# Fitting a minibinder to a KaiB family protein

The target was a circadian clock KaiB family protein from Nocardioides sp., possibly one domain of it: MNHDCAIEPGDQAEVSHQFRLFIAGASPRSARARNNLVRVCDDTVPGDYAIEVVDVLDQPDLAEDFSVLATPLVVRVTPLPPRRAVGDFTDLQRLAAAMDLYRLPQEESTT

The starting binder was this 90-residue protein: SSSRRLAEIIFVVTRRGRIVARIFVEIYEDEDGNLFAIMERRSRRRPPRRVEVGVDADFLDPEYVLESFAENLREADGVDLELEEVRRFR

Predicted starting complex, target first:
Amino acid sequence: MNHDCAIEPGDQAEVSHQFRLFIAGASPRSARARNNLVRVCDDTVPGDYAIEVVDVLDQPDLAEDFSVLATPLVVRVTPLPPRRAVGDFTDLQRLAAAMDLYRLPQEESTT
Amino acid sequence: SSSRRLAEIIFVVTRRGRIVARIFVEIYEDEDGNLFAIMERRSRRRPPRRVEVGVDADFLDPEYVLESFAENLREADGVDLELEEVRRFR
Repeated sequence: MNHDCAIEPGDQAEVSHQFRLFIAGASPRSARARNNLVRVCDDTVPGDYAIEVVDVLDQPDLAEDFSVLATPLVVRVTPLPPRRAVGDFTDLQRLAAAMDLYRLPQEESTT
Repeated sequence: SSSRRLAEIIFVVTRRGRIVARIFVEIYEDEDGNLFAIMERRSRRRPPRRVEVGVDADFLDPEYVLESFAENLREADGVDLELEEVRRFR
């Protein structure tokens, strides 16, 4: 009687922060952007993020869907609302701010 | 808005010597000192799209901005991107 579907092992879908990094081929700028994004995520949301790298030369339809005009482009797909930044992200604090990754609790328990 | 406009940059997109689009870039600083750009590609054949992205100070350099667009365009279609106009604000 029990017709349960097979449970898929979907461990990657359990992170709270999902990013897509759009690049246009291999380049030093693309490599810096990837490394800097990883560093910010490791510093702010360790173990709770995933990064998908999308080469717009290989996947032009996906780049169109995300309105990719300039690269490298990072999009924080989740949590909503989406956040977007362009560059090689050398200023890690600006990247973290653009991705809303430096939010600290502002409420005090005594108020 | 309390954002301050820093620059406006316009690029012309040509294919085989014909203008097919323009790219408009407006660069702002918000109250916290973070930079963002509003970018729009306008062409006759596609609806315009306007996107907002966080950027670094390098985006105030038109050559840096040109490279960020040109990497997408240059390899695909034999398309050239040229700076048309830069305006800067206090």

Let's begin with the site on the target. One loop, from Ser67 to Pro72, offered the nonpolar side chains of Leu69 and Ala70, with Ala24, Ser27, Arg29, Val56 and Leu57 nearby. A strand from Arg84 to Val86 led into a second loop, carrying Asp88 and Asp91, and then into a helix bearing Arg94. The binder met this surface with its third and fourth strands, the following loop and its helix.

All the structures and outcomes here were computed, and no affinity was measured. Each design was made from, and compared with, the best one so far, which I'll call the parent sequence.

## 1. Binder positions 33, 35 and 75

With glycine 33 to alanine, leucine 35 to glutamate and glutamate 75 to tyrosine in place, the binder was predicted to bind far worse.

Gly33 had made a backbone hydrogen bond to the target's Arg94, and Leu35 had rested against the same residue. Both contacts disappeared, although the binder's Asn34 picked up a backbone bond there. The new glutamate formed no salt bridge with the arginine. Since Tyr75 still lay against the target's Leu57, I suspect the damage arose around Arg94.

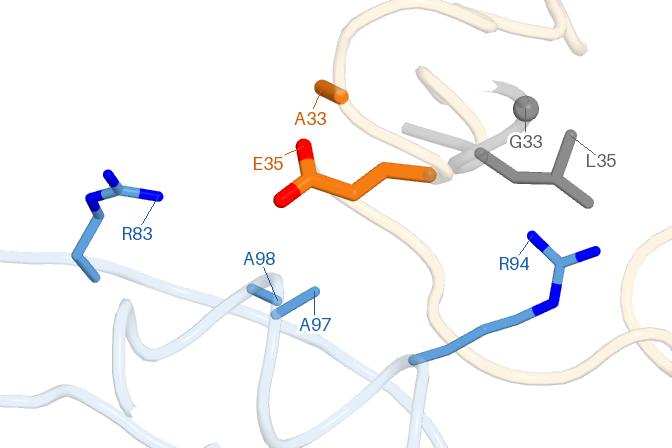
Leucine 35 to glutamate and glycine 33 to alanine, with old side chains in gray, new ones in orange, and target residues Arg83, Arg94, Ala97 and Ala98 in blue. Only one of the repeated predictions is pictured each time, with dashes for its possible hydrogen bonds; the text follows the consensus of the predictions, so the two can differ.

## 2. Binder positions 56, 68 and 71

What aspartate 56 to glutamine, serine 68 to lysine and glutamate 71 to arginine produced was much weaker predicted binding.

Ser68, in the binder's helix, had hydrogen bonded to the target's Arg29 and Thr71. Lysine lost those bonds and brought a positive charge close to the target's Arg29 and Arg32. Arg71 found no lasting partner, and the whole binder shifted. Repulsion may have outweighed any relief from removing Asp56's charge beside the target's acidic loop.

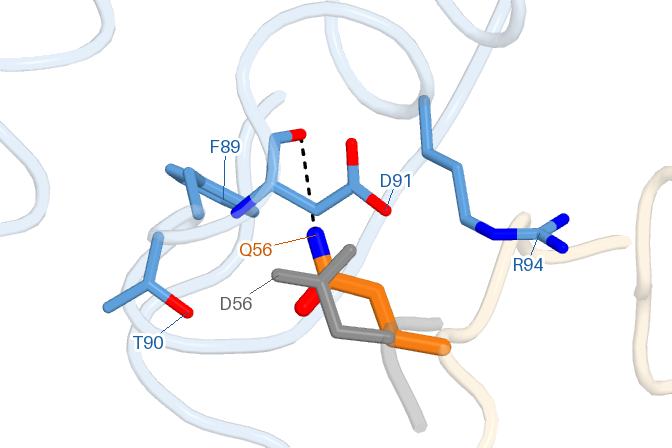
Aspartate 56 to glutamine, beside target residues Phe89, Thr90, Asp91 and Arg94.

## 3. Binder positions 64, 69 and 71

Following tyrosine 64 to valine, phenylalanine 69 to asparagine and glutamate 71 to isoleucine, the target was expected to be bound less well than by the parent sequence.

Two aromatic rings left the helix together. Tyr64 had reached the target's Arg29 and Asp88, and valine held neither. Phe69 had covered the target's Leu69 and Ala70, which asparagine only grazed. Position 71 made little contact either way, so the missing rings seemed the likelier cause.

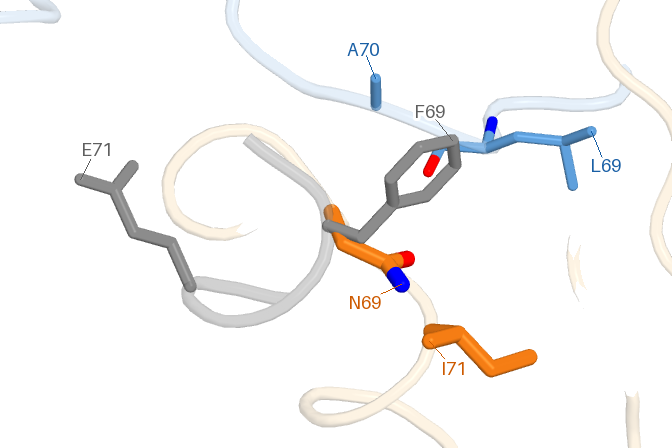
Glutamate 71 to isoleucine and phenylalanine 69 to asparagine near target Leu69 and Ala70, with the old binder laid onto the new pose.

## 4. Binder positions 59, 69 and 72

With phenylalanine 59 to arginine, phenylalanine 69 to tryptophan and asparagine 72 to glutamine in place, modelled binding was far poorer.

In the parent sequence, Phe59 had leaned on the target's Val86, while the other two had engaged the target's Leu69 to Thr71. The variant could not be placed reliably, so its contacts were unknown. A charge in a nonpolar spot or an oversized ring could each have contributed.

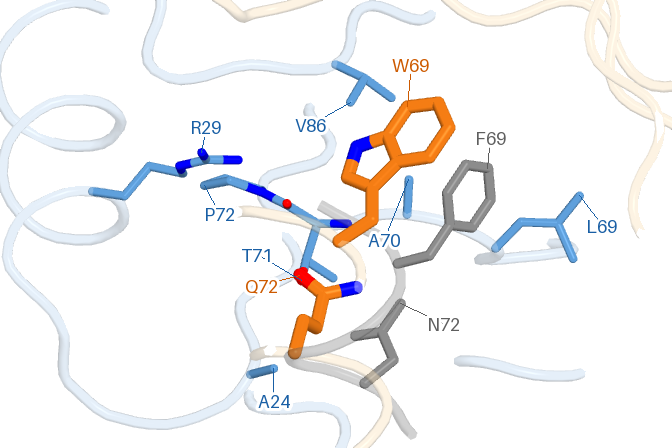
Asparagine 72 to glutamine and phenylalanine 69 to tryptophan, laid onto the earlier pose near target Leu69, Ala70 and Thr71.

## 5. Binder positions 40, 67 and 69

What came of glutamate 40 to lysine, glutamate 67 to leucine and phenylalanine 69 to isoleucine was a large drop in predicted binding.

Again, no trustworthy arrangement of the complex emerged. Leucine could not supply Glu67's salt bridge to the target's Arg29, and branched isoleucine may have fitted the target's Leu69 and Ala70 less well than a ring. Glu40 had hardly touched the target.

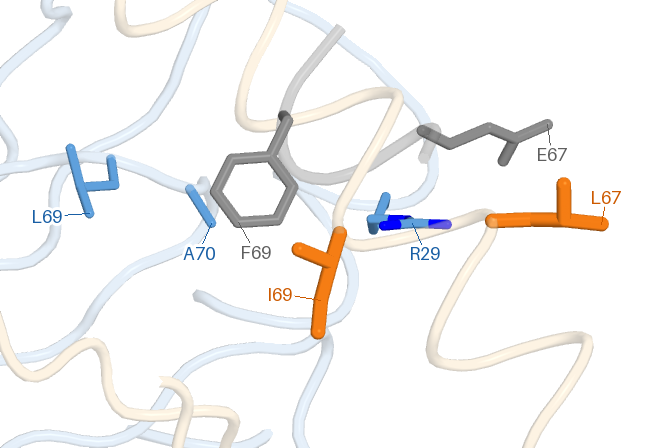
Phenylalanine 69 to isoleucine and glutamate 67 to leucine, laid onto the earlier pose near target Arg29, Leu69 and Ala70.

## 6. Binder positions 41, 52 and 72

Following arginine 41 to phenylalanine, glutamate 52 to arginine and asparagine 72 to phenylalanine, the target was predicted to be bound about as well as before.

Phe72 exchanged asparagine's hydrogen bonds for packing against the target's Val56, Val68, Leu69 and Thr71. Phe41 settled onto that same Leu69, while position 52 stayed at the fringe. Perhaps the added packing just paid for the lost bonds. The starting binder remained the parent sequence.

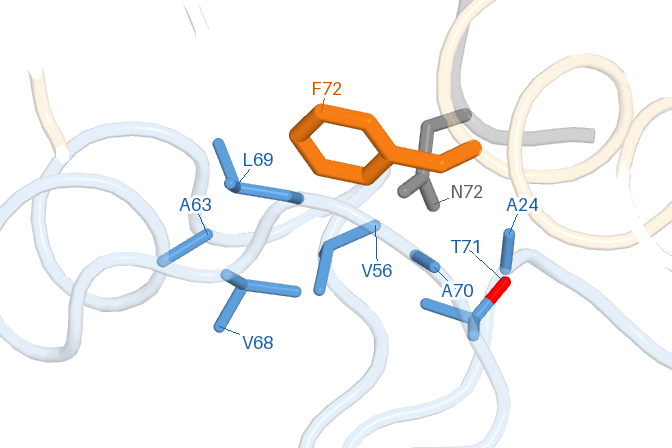
Asparagine 72 to phenylalanine, among target residues including Val56, Val68, Leu69 and Thr71.

## 7. Binder positions 72 and 73

With asparagine 72 to tyrosine and leucine 73 to histidine in place, the binder was predicted to bind better.

Tyr72 covered the same patch that phenylalanine had. But notice His73: where leucine had made no stable contact, it hydrogen bonded to the backbone of the target's Leu69, a job Asn72 used to do. The binder's Glu71 also gained contacts with the target's Ala24 and Ser27. The pair plausibly combined aromatic packing with a polar anchor, though neither mutation was tested alone. Both were carried forward into the new parent sequence.

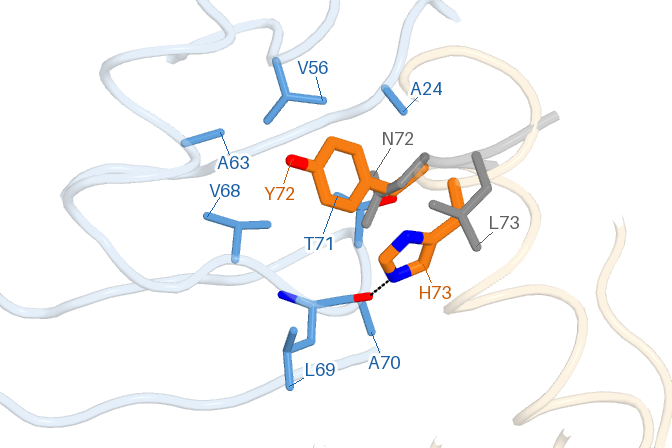
Asparagine 72 to tyrosine and leucine 73 to histidine, near target Val56, Val68, Leu69 and Thr71.

## 8. Binder positions 52, 56 and 68

What glutamate 52 to arginine, aspartate 56 to serine and serine 68 to asparagine produced was weaker computed binding.

Asp56 had hydrogen bonded to the target's backbone at Thr90 and Asp91, and the shorter serine did not. Asn68 brushed several target residues without keeping serine's bonds to Arg29 and Thr71. Arg52 again stayed marginal, which pointed toward the lost hydrogen bonds as the cause.

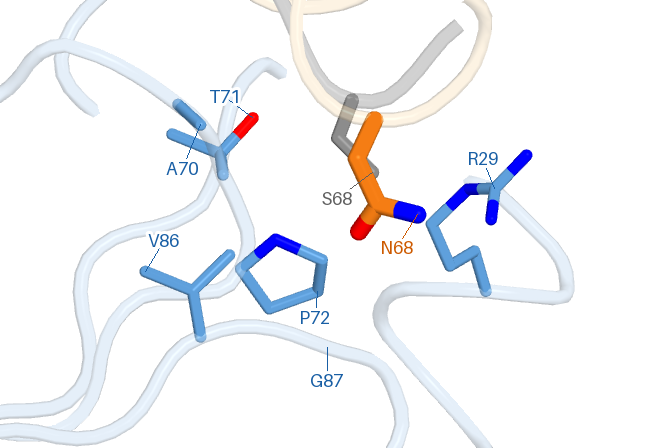
Serine 68 to asparagine, near target Arg29, Thr71, Pro72 and Val86.

## 9. Binder positions 56, 68 and 73

Following aspartate 56 to glutamate, serine 68 to tyrosine and histidine 73 to isoleucine, the target was expected to be held far less tightly than by the parent sequence.

Glu56 still bonded to the backbone of the target's acidic loop. Tyr68 kept the backbone bond to the target's Thr71 and added packing, but lost the hydrogen bond to Arg29. Ile73 lay against the target's Leu69 without bonding to it. Those polar losses may have mattered, but the contacts did not fully explain so large a fall.

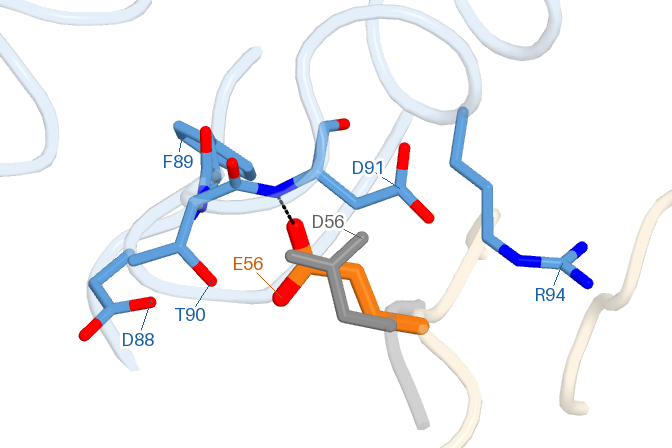
Aspartate 56 to glutamate, beside target Asp88, Phe89, Thr90, Asp91 and Arg94.

## 10. Binder positions 54 and 67

With glycine 54 to glutamine and glutamate 67 to tyrosine in place, the modelled binder bound less well.

Gly54, on the fourth strand, had paired its backbone with the target's Arg84 and Val86. Glutamine preserved that pairing and reached the target's Ala85 and Ala98, while position 67 only skimmed Arg29, as in the parent sequence. However, the binder's Leu35 and Asp56 lost contacts, so making room for glutamine may have disturbed its surroundings.

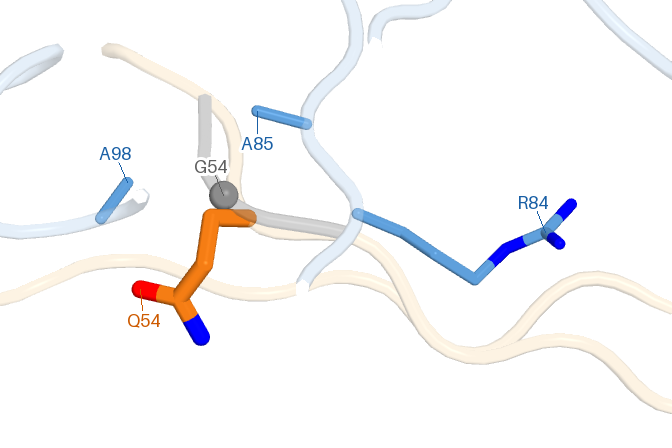
Glycine 54 to glutamine, with target Arg84, Ala85 and Ala98.

## 11. Binder positions 69 and 76

What phenylalanine 69 to leucine and alanine 76 to arginine gave was essentially unaltered predicted binding.

The smaller leucine made only glancing contact with the target's Leu69 and Ala70, while Arg76 found a new hydrogen bond to the backbone of the target's Pro60. Either a gain offset a loss, or both changes were mild. The parent sequence was kept.

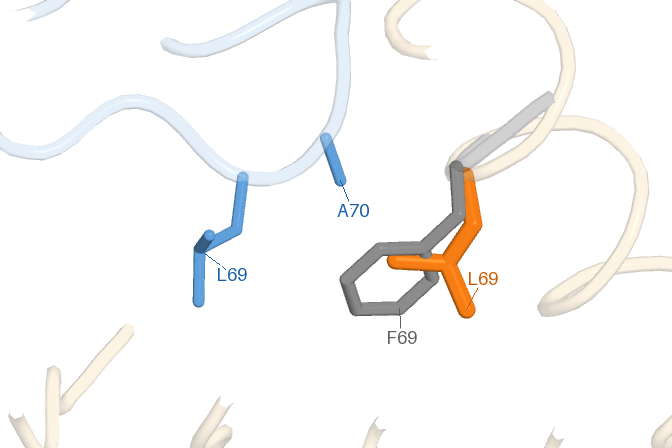
Binder phenylalanine 69 to leucine, opposite target Leu69 and Ala70.

## 12. Binder positions 34 and 39

Following asparagine 34 to aspartate and methionine 39 to isoleucine, the target was predicted to be bound more weakly.

Both third-strand positions kept their partners, with Asp34 faintly touching the target's Arg94 and Ala97, and Ile39 sitting on its Leu69. Elsewhere, the binder's Arg49 lost a bond to the target's Ser67, and the binder's Glu71 came away from Ala24. The contacts at the mutated sites offered no clear explanation.

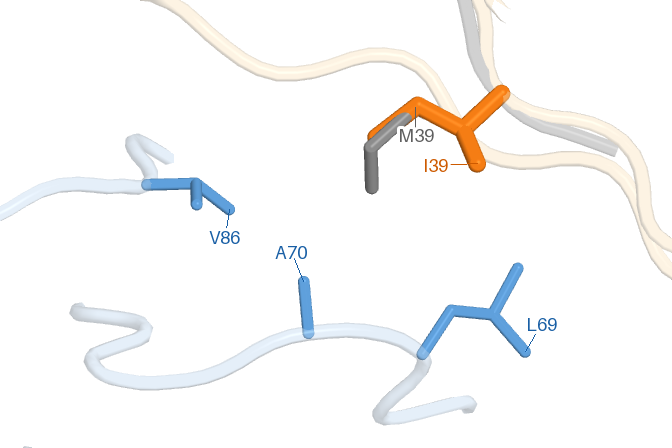
Methionine 39 to isoleucine, near target Leu69, Ala70 and Val86.

## 13. Binder positions 64 and 68

With tyrosine 64 to valine and serine 68 to glutamate in place, the binder was expected to bind much more weakly.

Valine again gave up tyrosine's hold on the target's Arg29 and Asp88. Glu68 formed a salt bridge with that arginine, which sounds attractive, but its backbone no longer bonded to the target's Thr71. The new charge pair apparently could not make up for what was lost.

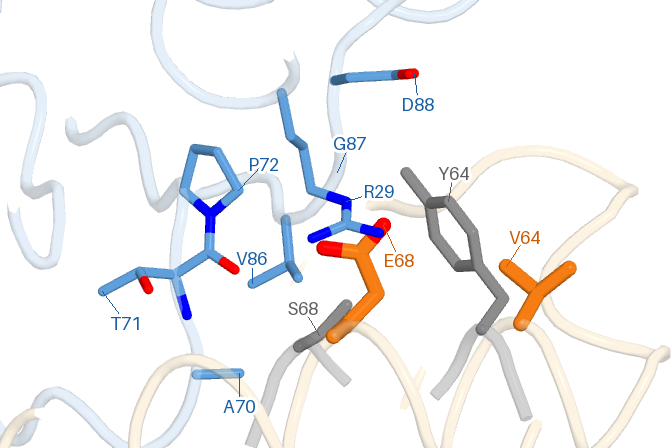
Serine 68 to glutamate and tyrosine 64 to valine, near target Arg29, Thr71 and Asp88.

## 14. Binder positions 35, 68 and 71

What leucine 35 to histidine, serine 68 to valine and glutamate 71 to leucine produced was a decline in modelled binding.

His35 lost leucine's packing on the target's Arg94. Val68 touched the target's Arg29 but made neither of serine's hydrogen bonds, and Leu71 could not reproduce glutamate's bonds to the target's Ser27 and Thr71. Each mutation removed something, so I can't single one out.

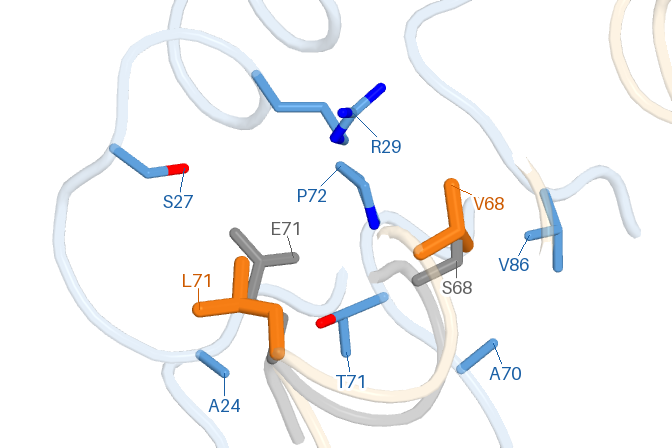
Glutamate 71 to leucine and serine 68 to valine, near target Ala24, Ser27, Arg29 and Thr71.

## 15. Binder positions 32, 41 and 57

Following aspartate 32 to arginine, arginine 41 to leucine and alanine 57 to glutamate, the target was predicted to be bound better than by the parent sequence.

Leu41 nestled against the target's Leu69, which arginine had scarcely reached. Glu57, at a previously idle loop position, formed a salt bridge with the target's Arg94. Position 32 still had no lasting contact, and the binder's Asp56 lost its bonds to the target's backbone. The nonpolar match, the charge pair or both may have supplied the gain. All three mutations entered the parent sequence.

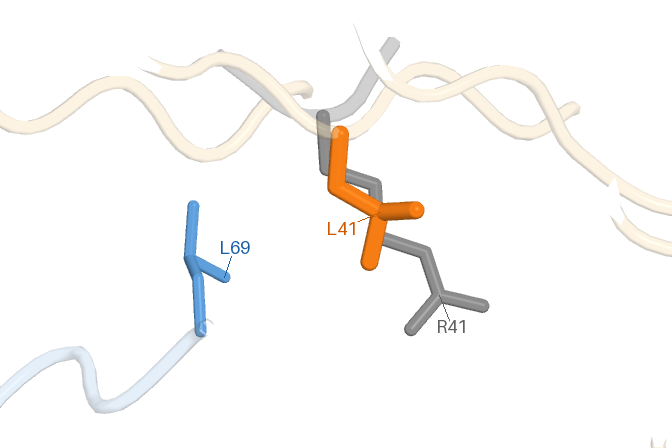
Arginine 41 to leucine, beside target Leu69.

## 16. Binder positions 41 and 75

With leucine 41 to isoleucine and glutamate 75 to valine in place, computed binding stayed about the same.

Ile41 still met the target's Leu69, and Val75 met its Leu57 as glutamate had. These contacts seemed to need some hydrocarbon surface more than one exact side chain. Neither mutation was carried forward.

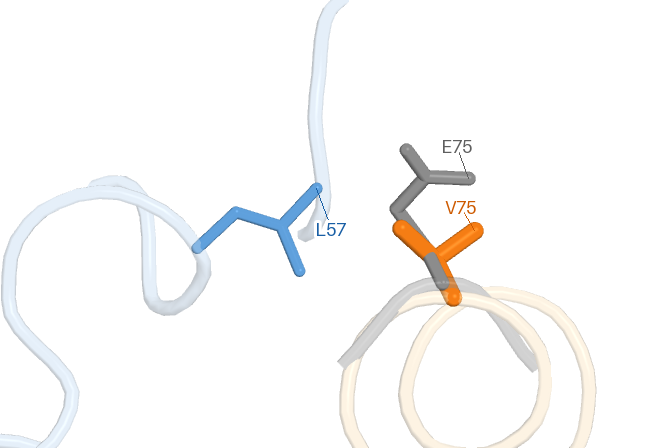
Glutamate 75 to valine, beside target Leu57.

## 17. Binder positions 58 and 68

What aspartate 58 to tyrosine and serine 68 to glutamate produced was far weaker predicted binding.

Tyr58 removed a negative charge near the target's Asp88 but found no stable partner. Glu68 once more gained the salt bridge to the target's Arg29 and lost the backbone bond to Thr71. This time the binder's Tyr64 was still present, which strengthened the suspicion against Glu68 without isolating it.

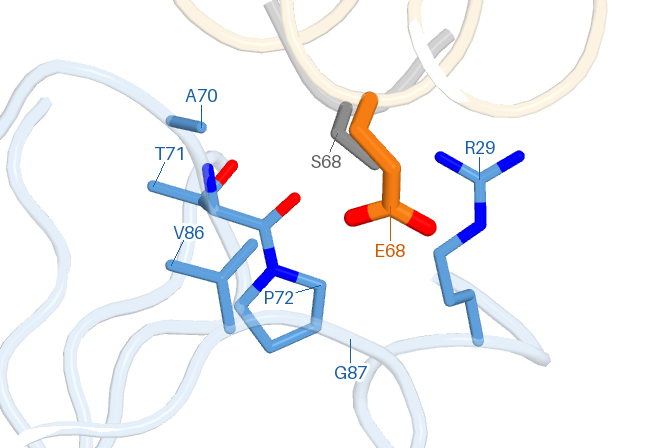
Serine 68 to glutamate, near target Arg29, Ala70, Thr71 and Pro72.

## What the predictions favored

The best overall was design 15, predicted to bind far better than the start. It carried Tyr72 and His73 from design 7, together with Arg32, Leu41 and Glu57.

Its sequence was: SSSRRLAEIIFVVTRRGRIVARIFVEIYEDERGNLFAIMELRSRRRPPRRVEVGVDEDFLDPEYVLESFAEYHREADGVDLELEEVRRFR

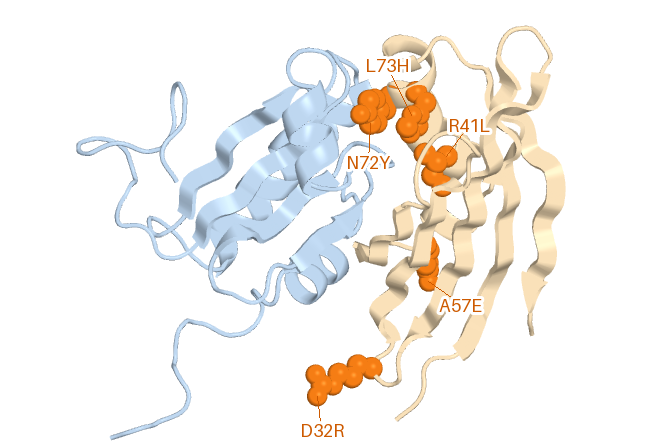
The final complex, with the target in pale blue, the binder in pale orange and side chains that differ from the start as orange spheres.

So what did this target want? Around its Leu69 and Ala70, the predictions favored nonpolar cover from the binder: methionine at 39, leucine or isoleucine at 41, and phenylalanine at 69, where leucine was tolerated alongside Arg76. Next door, they favored a tyrosine at 72 for packing, paired with a histidine at 73 bonding to the target's backbone.

Along the target's strand, the favored binder paired its backbone through Gly54, supported by nonpolar Val53 and Phe59. It met the target's Arg94 with Leu35 and acidic Glu57. Toward the target's Arg29 and its neighbors, it offered aromatic Tyr64, small polar Ser68 and hydrogen-bonding Glu71.

The predictions argued most consistently against enlarging the binder's Ser68, even to gain a salt bridge. They also disfavored designs with valine at 64, polar residues at 35, or asparagine, tryptophan or isoleucine at 69. Because mutations always came in groups, each of these preferences remained an inference.